# Shaping a minibinder's interface with a polyketide cyclase

The target is a polyketide cyclase from Pseudomonadota.

Target sequence: MVCFSLFAFTKSVIRQGLDIRYIRAESNFECSKDEILEIIRRPGNLEQFHPYCYSNIALKWPGDGSIDEITYLNGLKYTREFFNWNDDGYDLKIGARKRDTIVNWRVYEVDKRTVLSIQVNPKLPYKNAVISWFAWNLFIRKQLQKYLDNVMRGFEYFYEHRTQVKPNQFGKHSWYS

Starting binder sequence: NNLSPIEQYNQALDDLIKDLEEFKADAKDEFQEYLDSGGSSPITISAYEALIKFAQDSIDENKRQKQ

Structure prediction before any mutation:
């Protein structure tokens, strides 16, 4: 059975310490790096392009040590704490009480285009490594990737049309809508 | 070995069922500890529930496959 082969393989992978968890979305734009940076450096910028954002309120802004809040469409509220704020973007920790999921926003030029890259390294609370591996690989990764892809689609839409993305414009998401 | 091919097949399924039962039990225990500690993340909760269901479905399927 495919089922028991996967189970045995999973235990082996975890024993070897090969469990790496992140998702990434990238897009590119016919513009300067500074144009993309200007958008992501606006206080409350998630309200412009994030399809699952109800509100985005800067509490301390800008630069290293910035703090903002996002309230998602379903009422979930997270705080973002920013660091490594530089000419290539910024990093942040996000969460409700514990802010240990790391997000990297990177902006760089390739030829005559600008790439925006968003990477999420989630901190998951599962103690058992086998449970954690199955939770991530079978259920969480796909849903987080779908979320992140739609955030990037929102950024693309906002950039192209200069128009605020509507709630759930690319469909609902079970964790945020 | 003294097992026929059918018996070897069934023994492999039983071994997997045992592993799946242990996984399910561990997932249930960890889920309860998470809830008892005040855990409320919808992401974490839905994944625990999905894992327990996945384990149960896999157990049921392997039992169905026994000769």

All structures and binding effects described here are computed predictions, not measurements.

## The central nonpolar patch and the neighboring loop

Should the binder carry Phe23→Tyr, its affinity for the target is predicted to fall. In the parent, meaning the best design so far, Phe23 on helix 1 sits against the target's Phe7, Val130, Ile131 and Phe134. The variant has no reliably modelled pose, but a likely cause is that tyrosine brings a hydroxyl among nonpolar side chains that cannot hydrogen bond with it. Phe23 stays.

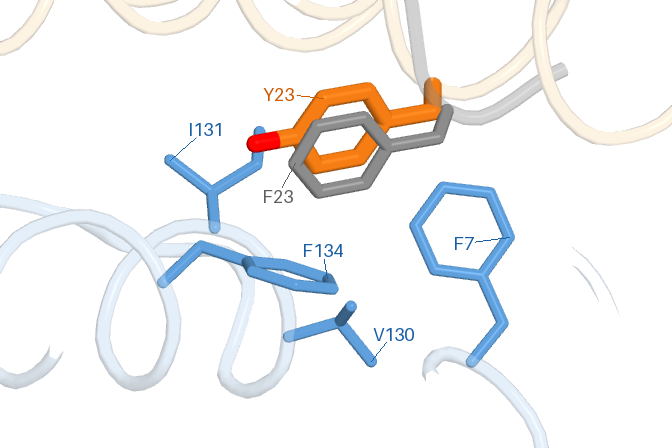
Binder Phe23→Tyr, with the old side chain in gray, the new one in orange, and target Phe7, Val130, Ile131 and Phe134 in blue. Each close-up shows one of several predicted models, with close polar atoms joined by dashes; the description keeps to bonds found in a majority of the models.

Leu51→Met is evaluated for its effect on binding, and the predicted call is neutral. From helix 2, leucine touches the target's Phe134, Ala135 and Phe139. Methionine keeps these and also reaches target Tyr126 and Ile131, while contacts elsewhere are both gained and lost. One nonpolar chain seems to serve about as well as the other, and the parent keeps leucine.

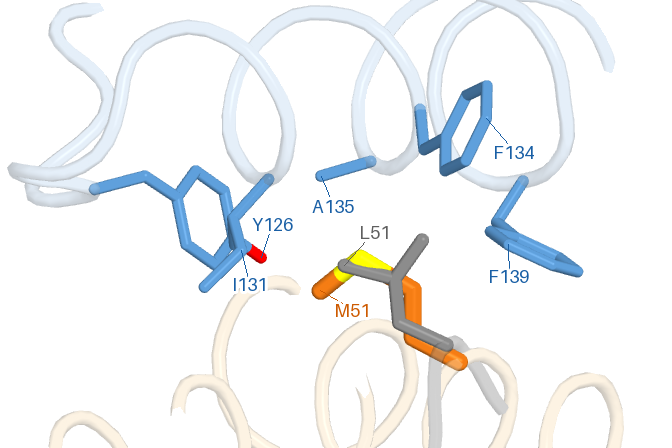
Leu51→Met among target Tyr126, Ile131, Phe134, Ala135 and Phe139.

Next comes Glu22→Ile/Asp26→Leu/Glu30→Gln/Thr44→Ile. Predicted call: reduces binding. In the parent, Glu22 has no lasting contact and Asp26 only grazes the target, but Glu30 hydrogen bonds to the backbone of target Lys127 and Asn128, and Thr44 rests on Pro125 and Tyr126 in the same loop. Disturbing that loop's partners may be the cost, though the variant cannot be placed with confidence and no mutation is isolated. None is kept.

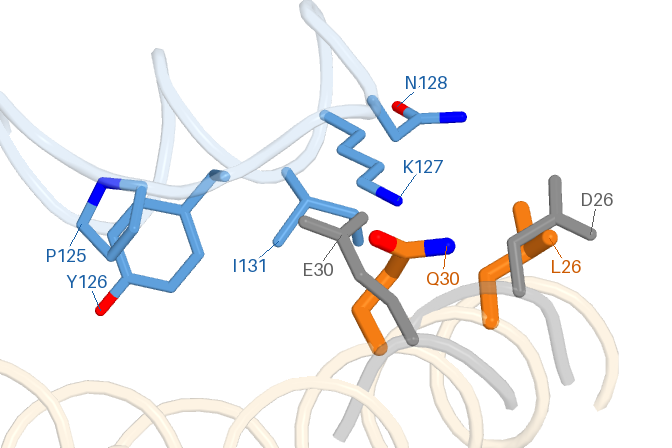
Glu30→Gln and Asp26→Leu near target Pro125, Tyr126, Lys127, Asn128 and Ile131.

With Tyr34→Trp, the binder's affinity is expected to drop. Tyr34, on helix 1, leans on the target's Pro125, a common pairing of aromatic ring and proline. Tryptophan gives no dependable pose, perhaps because its wider ring does not fit beside the loop. The parent is unchanged.

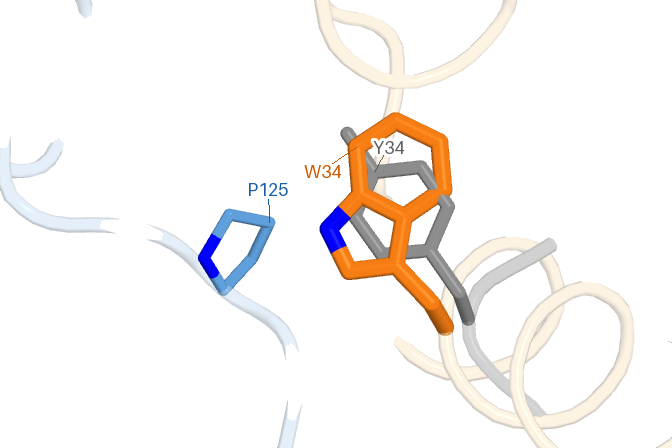
Tyr34→Trp beside target Pro125.

For Phe23→Trp, the computed verdict on binding is unfavorable. The parent's packing against target Phe7, Val130, Ile131 and Phe134 gives way to an uncertain placement. Taken with the tyrosine variant, this suggests that the patch suits a plain phenyl ring and has little tolerance for added bulk or polarity. Phenylalanine is retained.

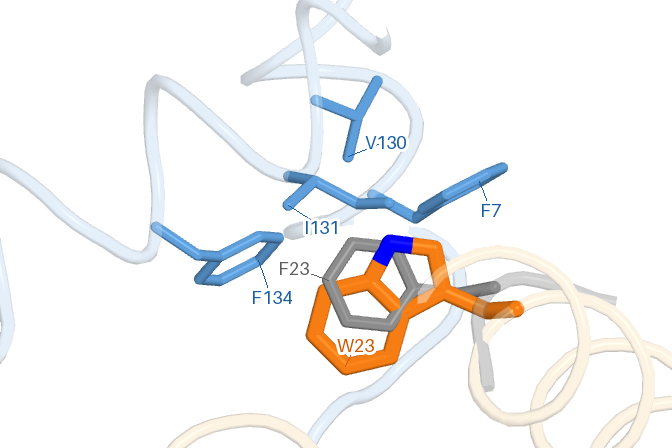
Phe23→Trp with target Phe7, Val130, Ile131 and Phe134.

## Helix 2 and the flanking contacts of helix 1

Consider Ala50→Tyr. Predicted call: enhances binding. Alanine touches only the target's Phe139, whereas tyrosine spans Leu138 and Phe139, plausibly covering nonpolar surface that a methyl group leaves exposed. The binder's Ser46 and Ala47 also come against Phe139, while its Leu51 loses that contact. This variant becomes the parent.

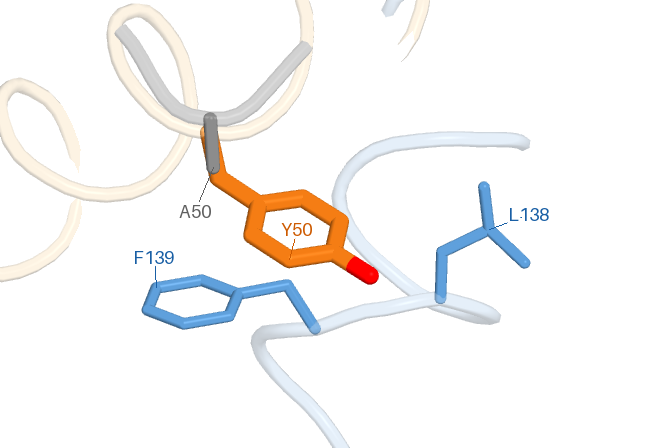
Ala50→Tyr beside target Leu138 and Phe139.

Should the binder carry Leu16→Asp/Phe23→Ile/Glu30→Ser/Ala47→Arg, its predicted affinity falls sharply. No trustworthy pose emerges, so the parent's contacts are the only guide. Charges replace Leu16, which touches target Phe4, and Ala47, which touches target Phe139 and Ile140. The binder also loses the Phe23 ring, and serine is probably too short for the hydrogen bonds that Glu30 makes. Any of these could contribute, and the set is discarded.

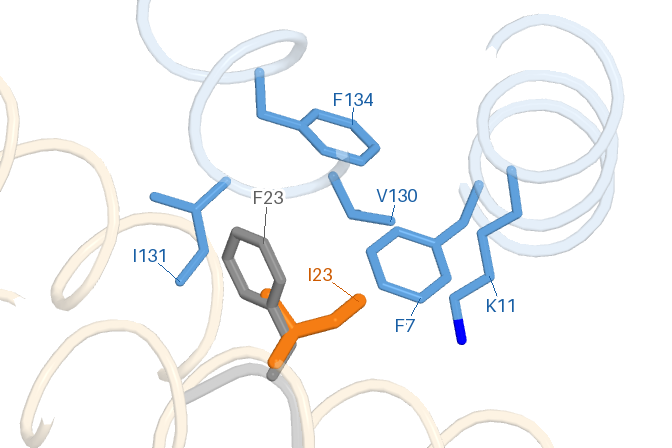
Phe23→Ile, with the variant laid onto the parent's pose, near target Phe7, Lys11, Val130, Ile131 and Phe134.

Ile43→Lys is assessed next, and the predicted effect on binding is favorable. Both side chains lie against the target's Ile140 and Trp175, and the binder's neighboring Pro42 now meets Trp175 too. Lysine's carbon chain can pack while its charged tip stays in water, but such similar contacts do not fully explain the gain. Lys43 is carried forward.

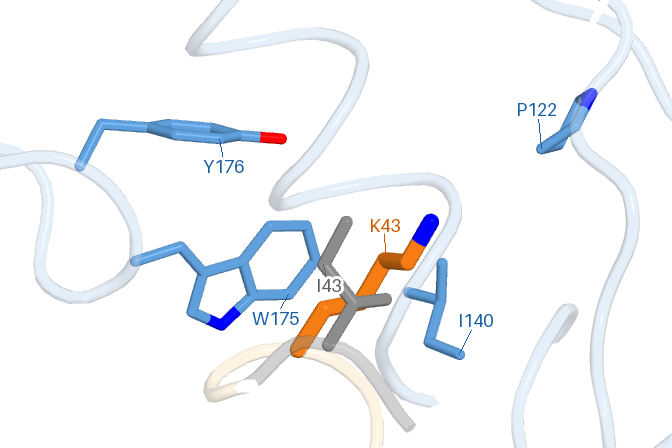
Ile43→Lys with target Pro122, Ile140, Trp175 and Tyr176.

Now take Thr44→Lys. Predicted call: greatly reduces binding. Thr44 fits against target Pro125 and Tyr126, and its backbone hydrogen bonds to Tyr126. That bond requires a close approach, which a long, charged side chain may prevent. The variant has no settled pose to confirm this, and threonine stays.

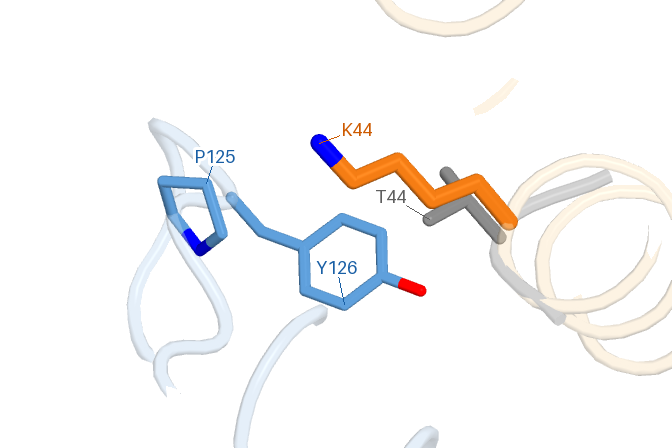
Thr44→Lys beside target Pro125 and Tyr126.

If the binder takes Tyr50→Trp, its modelled affinity holds roughly steady. Either ring covers the target's Leu138 and Phe139, and the only addition is a contact between binder Phe54 and target Phe134. The larger ring apparently finds little more to cover, so the parent keeps Tyr50.

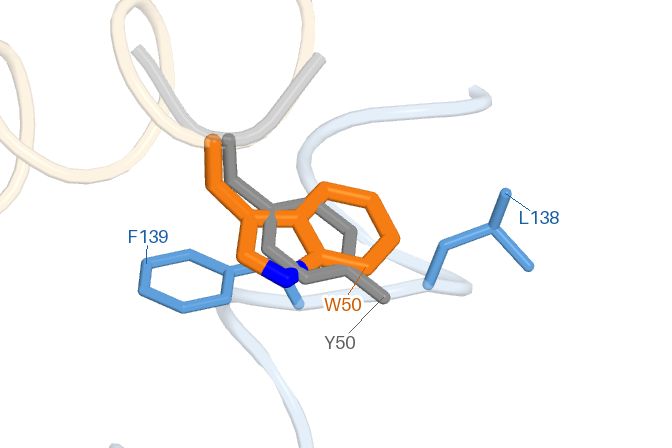
Tyr50→Trp beside target Leu138 and Phe139.

When Glu33→Tyr is evaluated for binding, the prediction is strongly unfavorable. Glu33, on helix 1, forms a salt bridge with the target's Lys127. A neutral ring cannot replace that charge pair, and the variant finds no convincing position on the target. Lost charge, added bulk or both may be responsible. Glu33 remains.

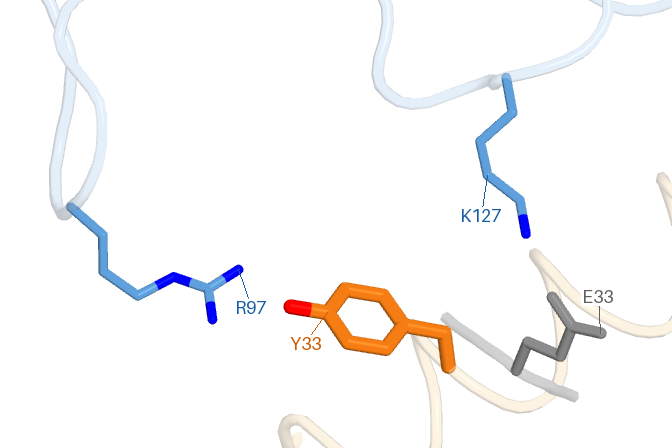
Glu33→Tyr near target Arg97 and Lys127.

Turn to Phe54→Trp. Predicted call: strengthens binding. In the current parent, Phe54 touches only the target's Leu138, while tryptophan reaches Phe134 as well. The broader ring probably bridges these side chains, which lie a helical turn apart. The same substitution is unfavorable at binder position 23, so the value of a bigger ring depends on its surroundings. Trp54 joins the parent.

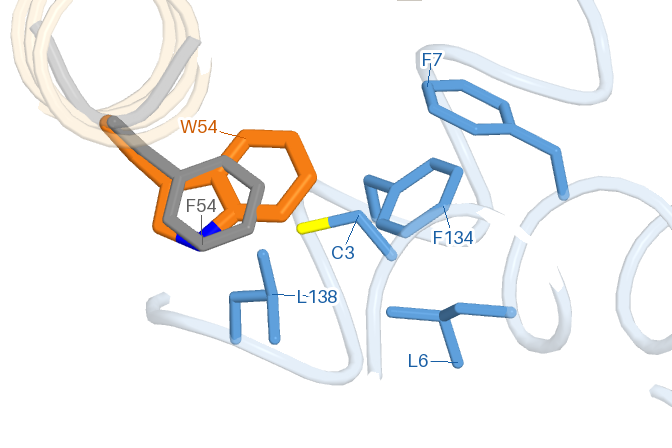
Phe54→Trp with target Cys3, Leu6, Phe7, Phe134 and Leu138.

## The target's loops around Lys127 and Trp175

Given Glu30→Gln/Thr44→Ile/Ser46→Lys/Tyr50→Ala, the binder is expected to lose much of its affinity. In the parent, Glu30 and Thr44 hold the target loop from Pro125 to Asn128, Ser46 hydrogen bonds to target Trp175, and Tyr50 covers target Leu138 and Phe139. The variant's own contacts cannot be read reliably. Glu30→Gln and Thr44→Ile also occur in an earlier unfavorable set, which casts suspicion on them without isolating either. The parent stands.

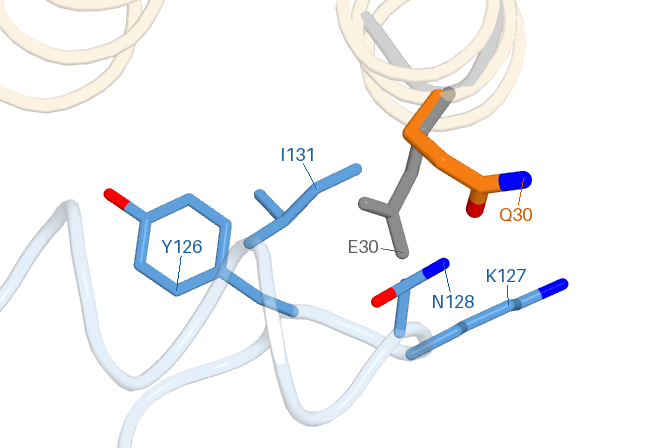
Glu30→Gln, with the variant laid onto the parent's pose, near target Tyr126, Lys127, Asn128 and Ile131.

Glu33→Asp/Gly39→Tyr/Lys43→Glu/Tyr50→Thr is evaluated as a set, and the computed call on binding is very unfavorable. Aspartate shortens the acid that pairs with target Lys127, and tyrosine replaces a flexible loop glycine that just brushes target Arg97. Glutamate reverses the charge beside target Ile140 and Trp175, while threonine removes the ring over target Leu138 and Phe139. With no firm pose and so many changes, the loss cannot be apportioned. All are dropped.

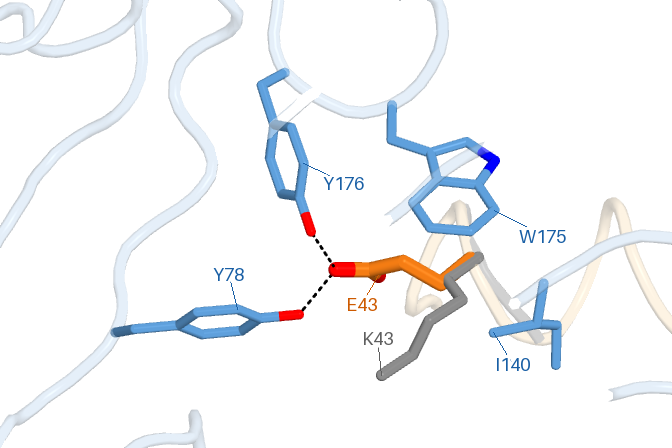
Lys43→Glu with target Tyr78, Ile140, Trp175 and Tyr176.

Next is Tyr9→Ala/Glu30→Leu/Ser46→Tyr/Ser58→Tyr. Predicted call: weakens binding severely. The parent's Tyr9 and Ser58 have little or no contact with the target, so the other mutations are likelier causes. Leucine cannot make Glu30's hydrogen bonds to the backbone of target Lys127 and Asn128, and tyrosine may crowd the place where Ser46 meets target Phe139 and Trp175. The variant's placement is too uncertain to check either idea, and it is set aside.

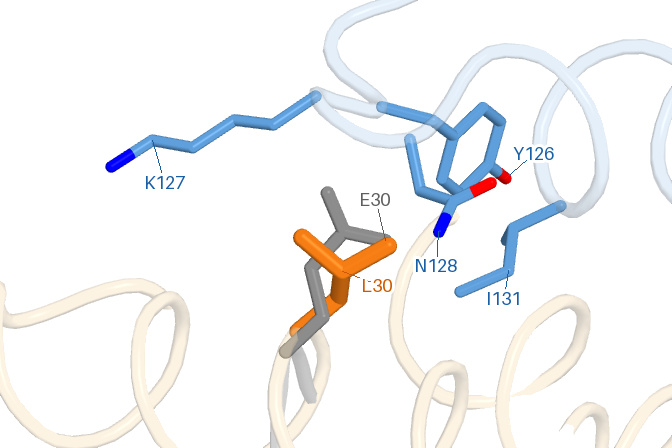
Glu30→Leu, with the variant laid onto the parent's pose, near target Tyr126, Lys127, Asn128 and Ile131.

Should the binder carry Pro42→Tyr, its affinity is predicted to rise substantially. Proline, near the start of helix 2, touches only the target's Trp175, whereas tyrosine lies against both Ser174 and Trp175. Binder Lys43 gains a hydrogen bond to target Tyr176 and leaves Ile140, while binder Ala47 and Trp54 reach target Tyr126 and Leu6, respectively. The ring seems both to cover more of this loop and to adjust how the helix sits. This variant is the new parent.

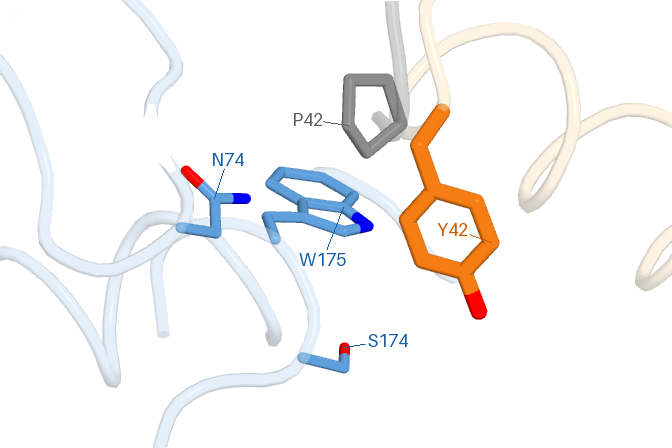
Pro42→Tyr near target Asn74, Ser174 and Trp175.

Lys43→Val is tested for its effect on binding, and the predicted call is unfavorable. In this parent, lysine hydrogen bonds to the target's Tyr78 and Tyr176 and lies along Trp175 and Tyr176. Valine keeps only the Trp175 contact, and binder Ala47 loses target Tyr126. These losses probably outweigh the new contacts of binder Ala12 with target Cys3 and binder Leu51 with target Leu138. The mutation is not adopted.

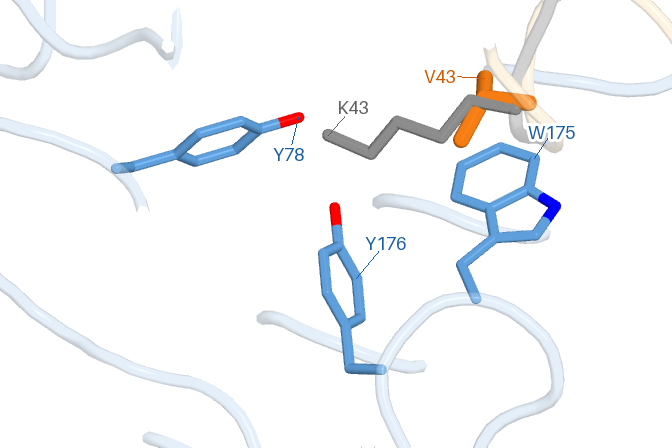
Lys43→Val with target Tyr78, Trp175 and Tyr176.

Consider Ala27→Val/Lys43→Ile/Ala47→Val/Tyr50→Gly. Predicted call: improves binding. Val27 settles against target Ile131, which alanine hardly reaches. Val47 adds target Ala135 to alanine's contacts with Tyr126, Phe139 and Ile140, and binder Leu51 regains Phe139. In exchange, Ile43 retains only target Trp175, and Gly50 merely skims Phe139. Binder Tyr42 loses target Ser174, and binder Ser46 loses both its Phe139 contact and its hydrogen bond to Trp175. Closer packing by the valines may outweigh these losses, but no variant separates the effects. The mutations are carried forward together.

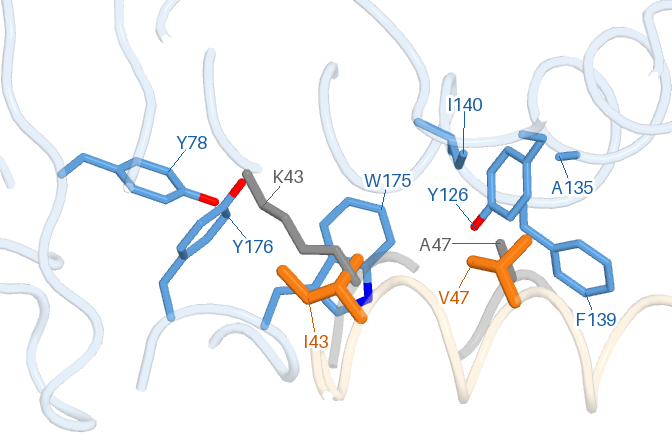
Ala47→Val and Lys43→Ile among target Tyr78, Tyr126, Ala135, Phe139, Ile140, Trp175 and Tyr176.

## The whole interface

That last variant is the best design overall. It differs from the start by Ala27→Val/Pro42→Tyr/Ala47→Val/Ala50→Gly/Phe54→Trp, with position 43 back at isoleucine. Its interface is modelled with confidence, and it is predicted to bind far better than the starting design.

Final binder sequence: NNLSPIEQYNQALDDLIKDLEEFKADVKDEFQEYLDSGGSSYITISVYEGLIKWAQDSIDENKRQKQ

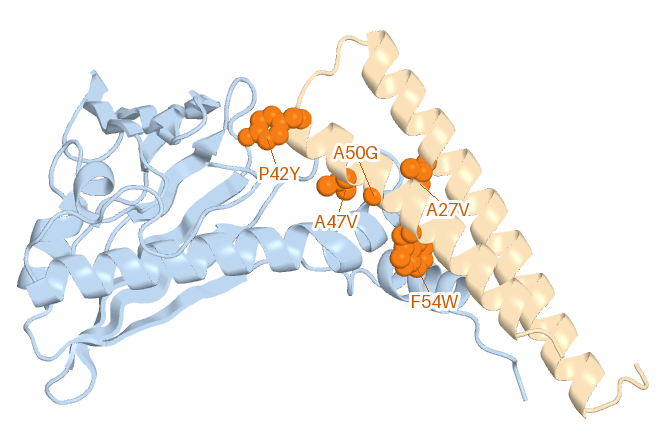
The final complex, with the target in pale blue, the binder in pale orange, and the side chains that differ from the start as orange spheres.

The predictions favor a binder that presents a closely fitted nonpolar face. On helix 1, that means phenylalanine at position 23 against target Phe7, Val130, Ile131 and Phe134. In the final model, binder Leu16, Asp19 and Leu20 also surround Phe7, and Val27 meets Ile131. On helix 2, a small nonpolar residue at 47 and leucine or methionine at 51 suit the surface around target Ala135 and Phe139.

Large aromatic side chains are favored on either side of that stretch. Binder Trp54 covers target Leu6, Phe134 and Leu138. Binder Tyr42 rests on target Trp175 and, in the final model, hydrogen bonds to that residue's backbone and to target Asn74. Binder positions 43 and 50 depend on context: lysine and an aromatic ring fare best as single changes, yet the best combination has isoleucine and glycine.

At the target loop from Pro125 to Asn128, the predictions favor keeping the binder's Glu30 and compact Thr44, although Glu30 is only ever changed alongside other residues. Binder Glu33 and Tyr34 also outperform their tested replacements, even though neither is among the final model's contacts. The changes to avoid are a larger or more polar ring at 23, tryptophan at 34, tyrosine at 33 and lysine at 44, and, less certainly, any that removes the carboxylate at 30 or puts a charge at 47.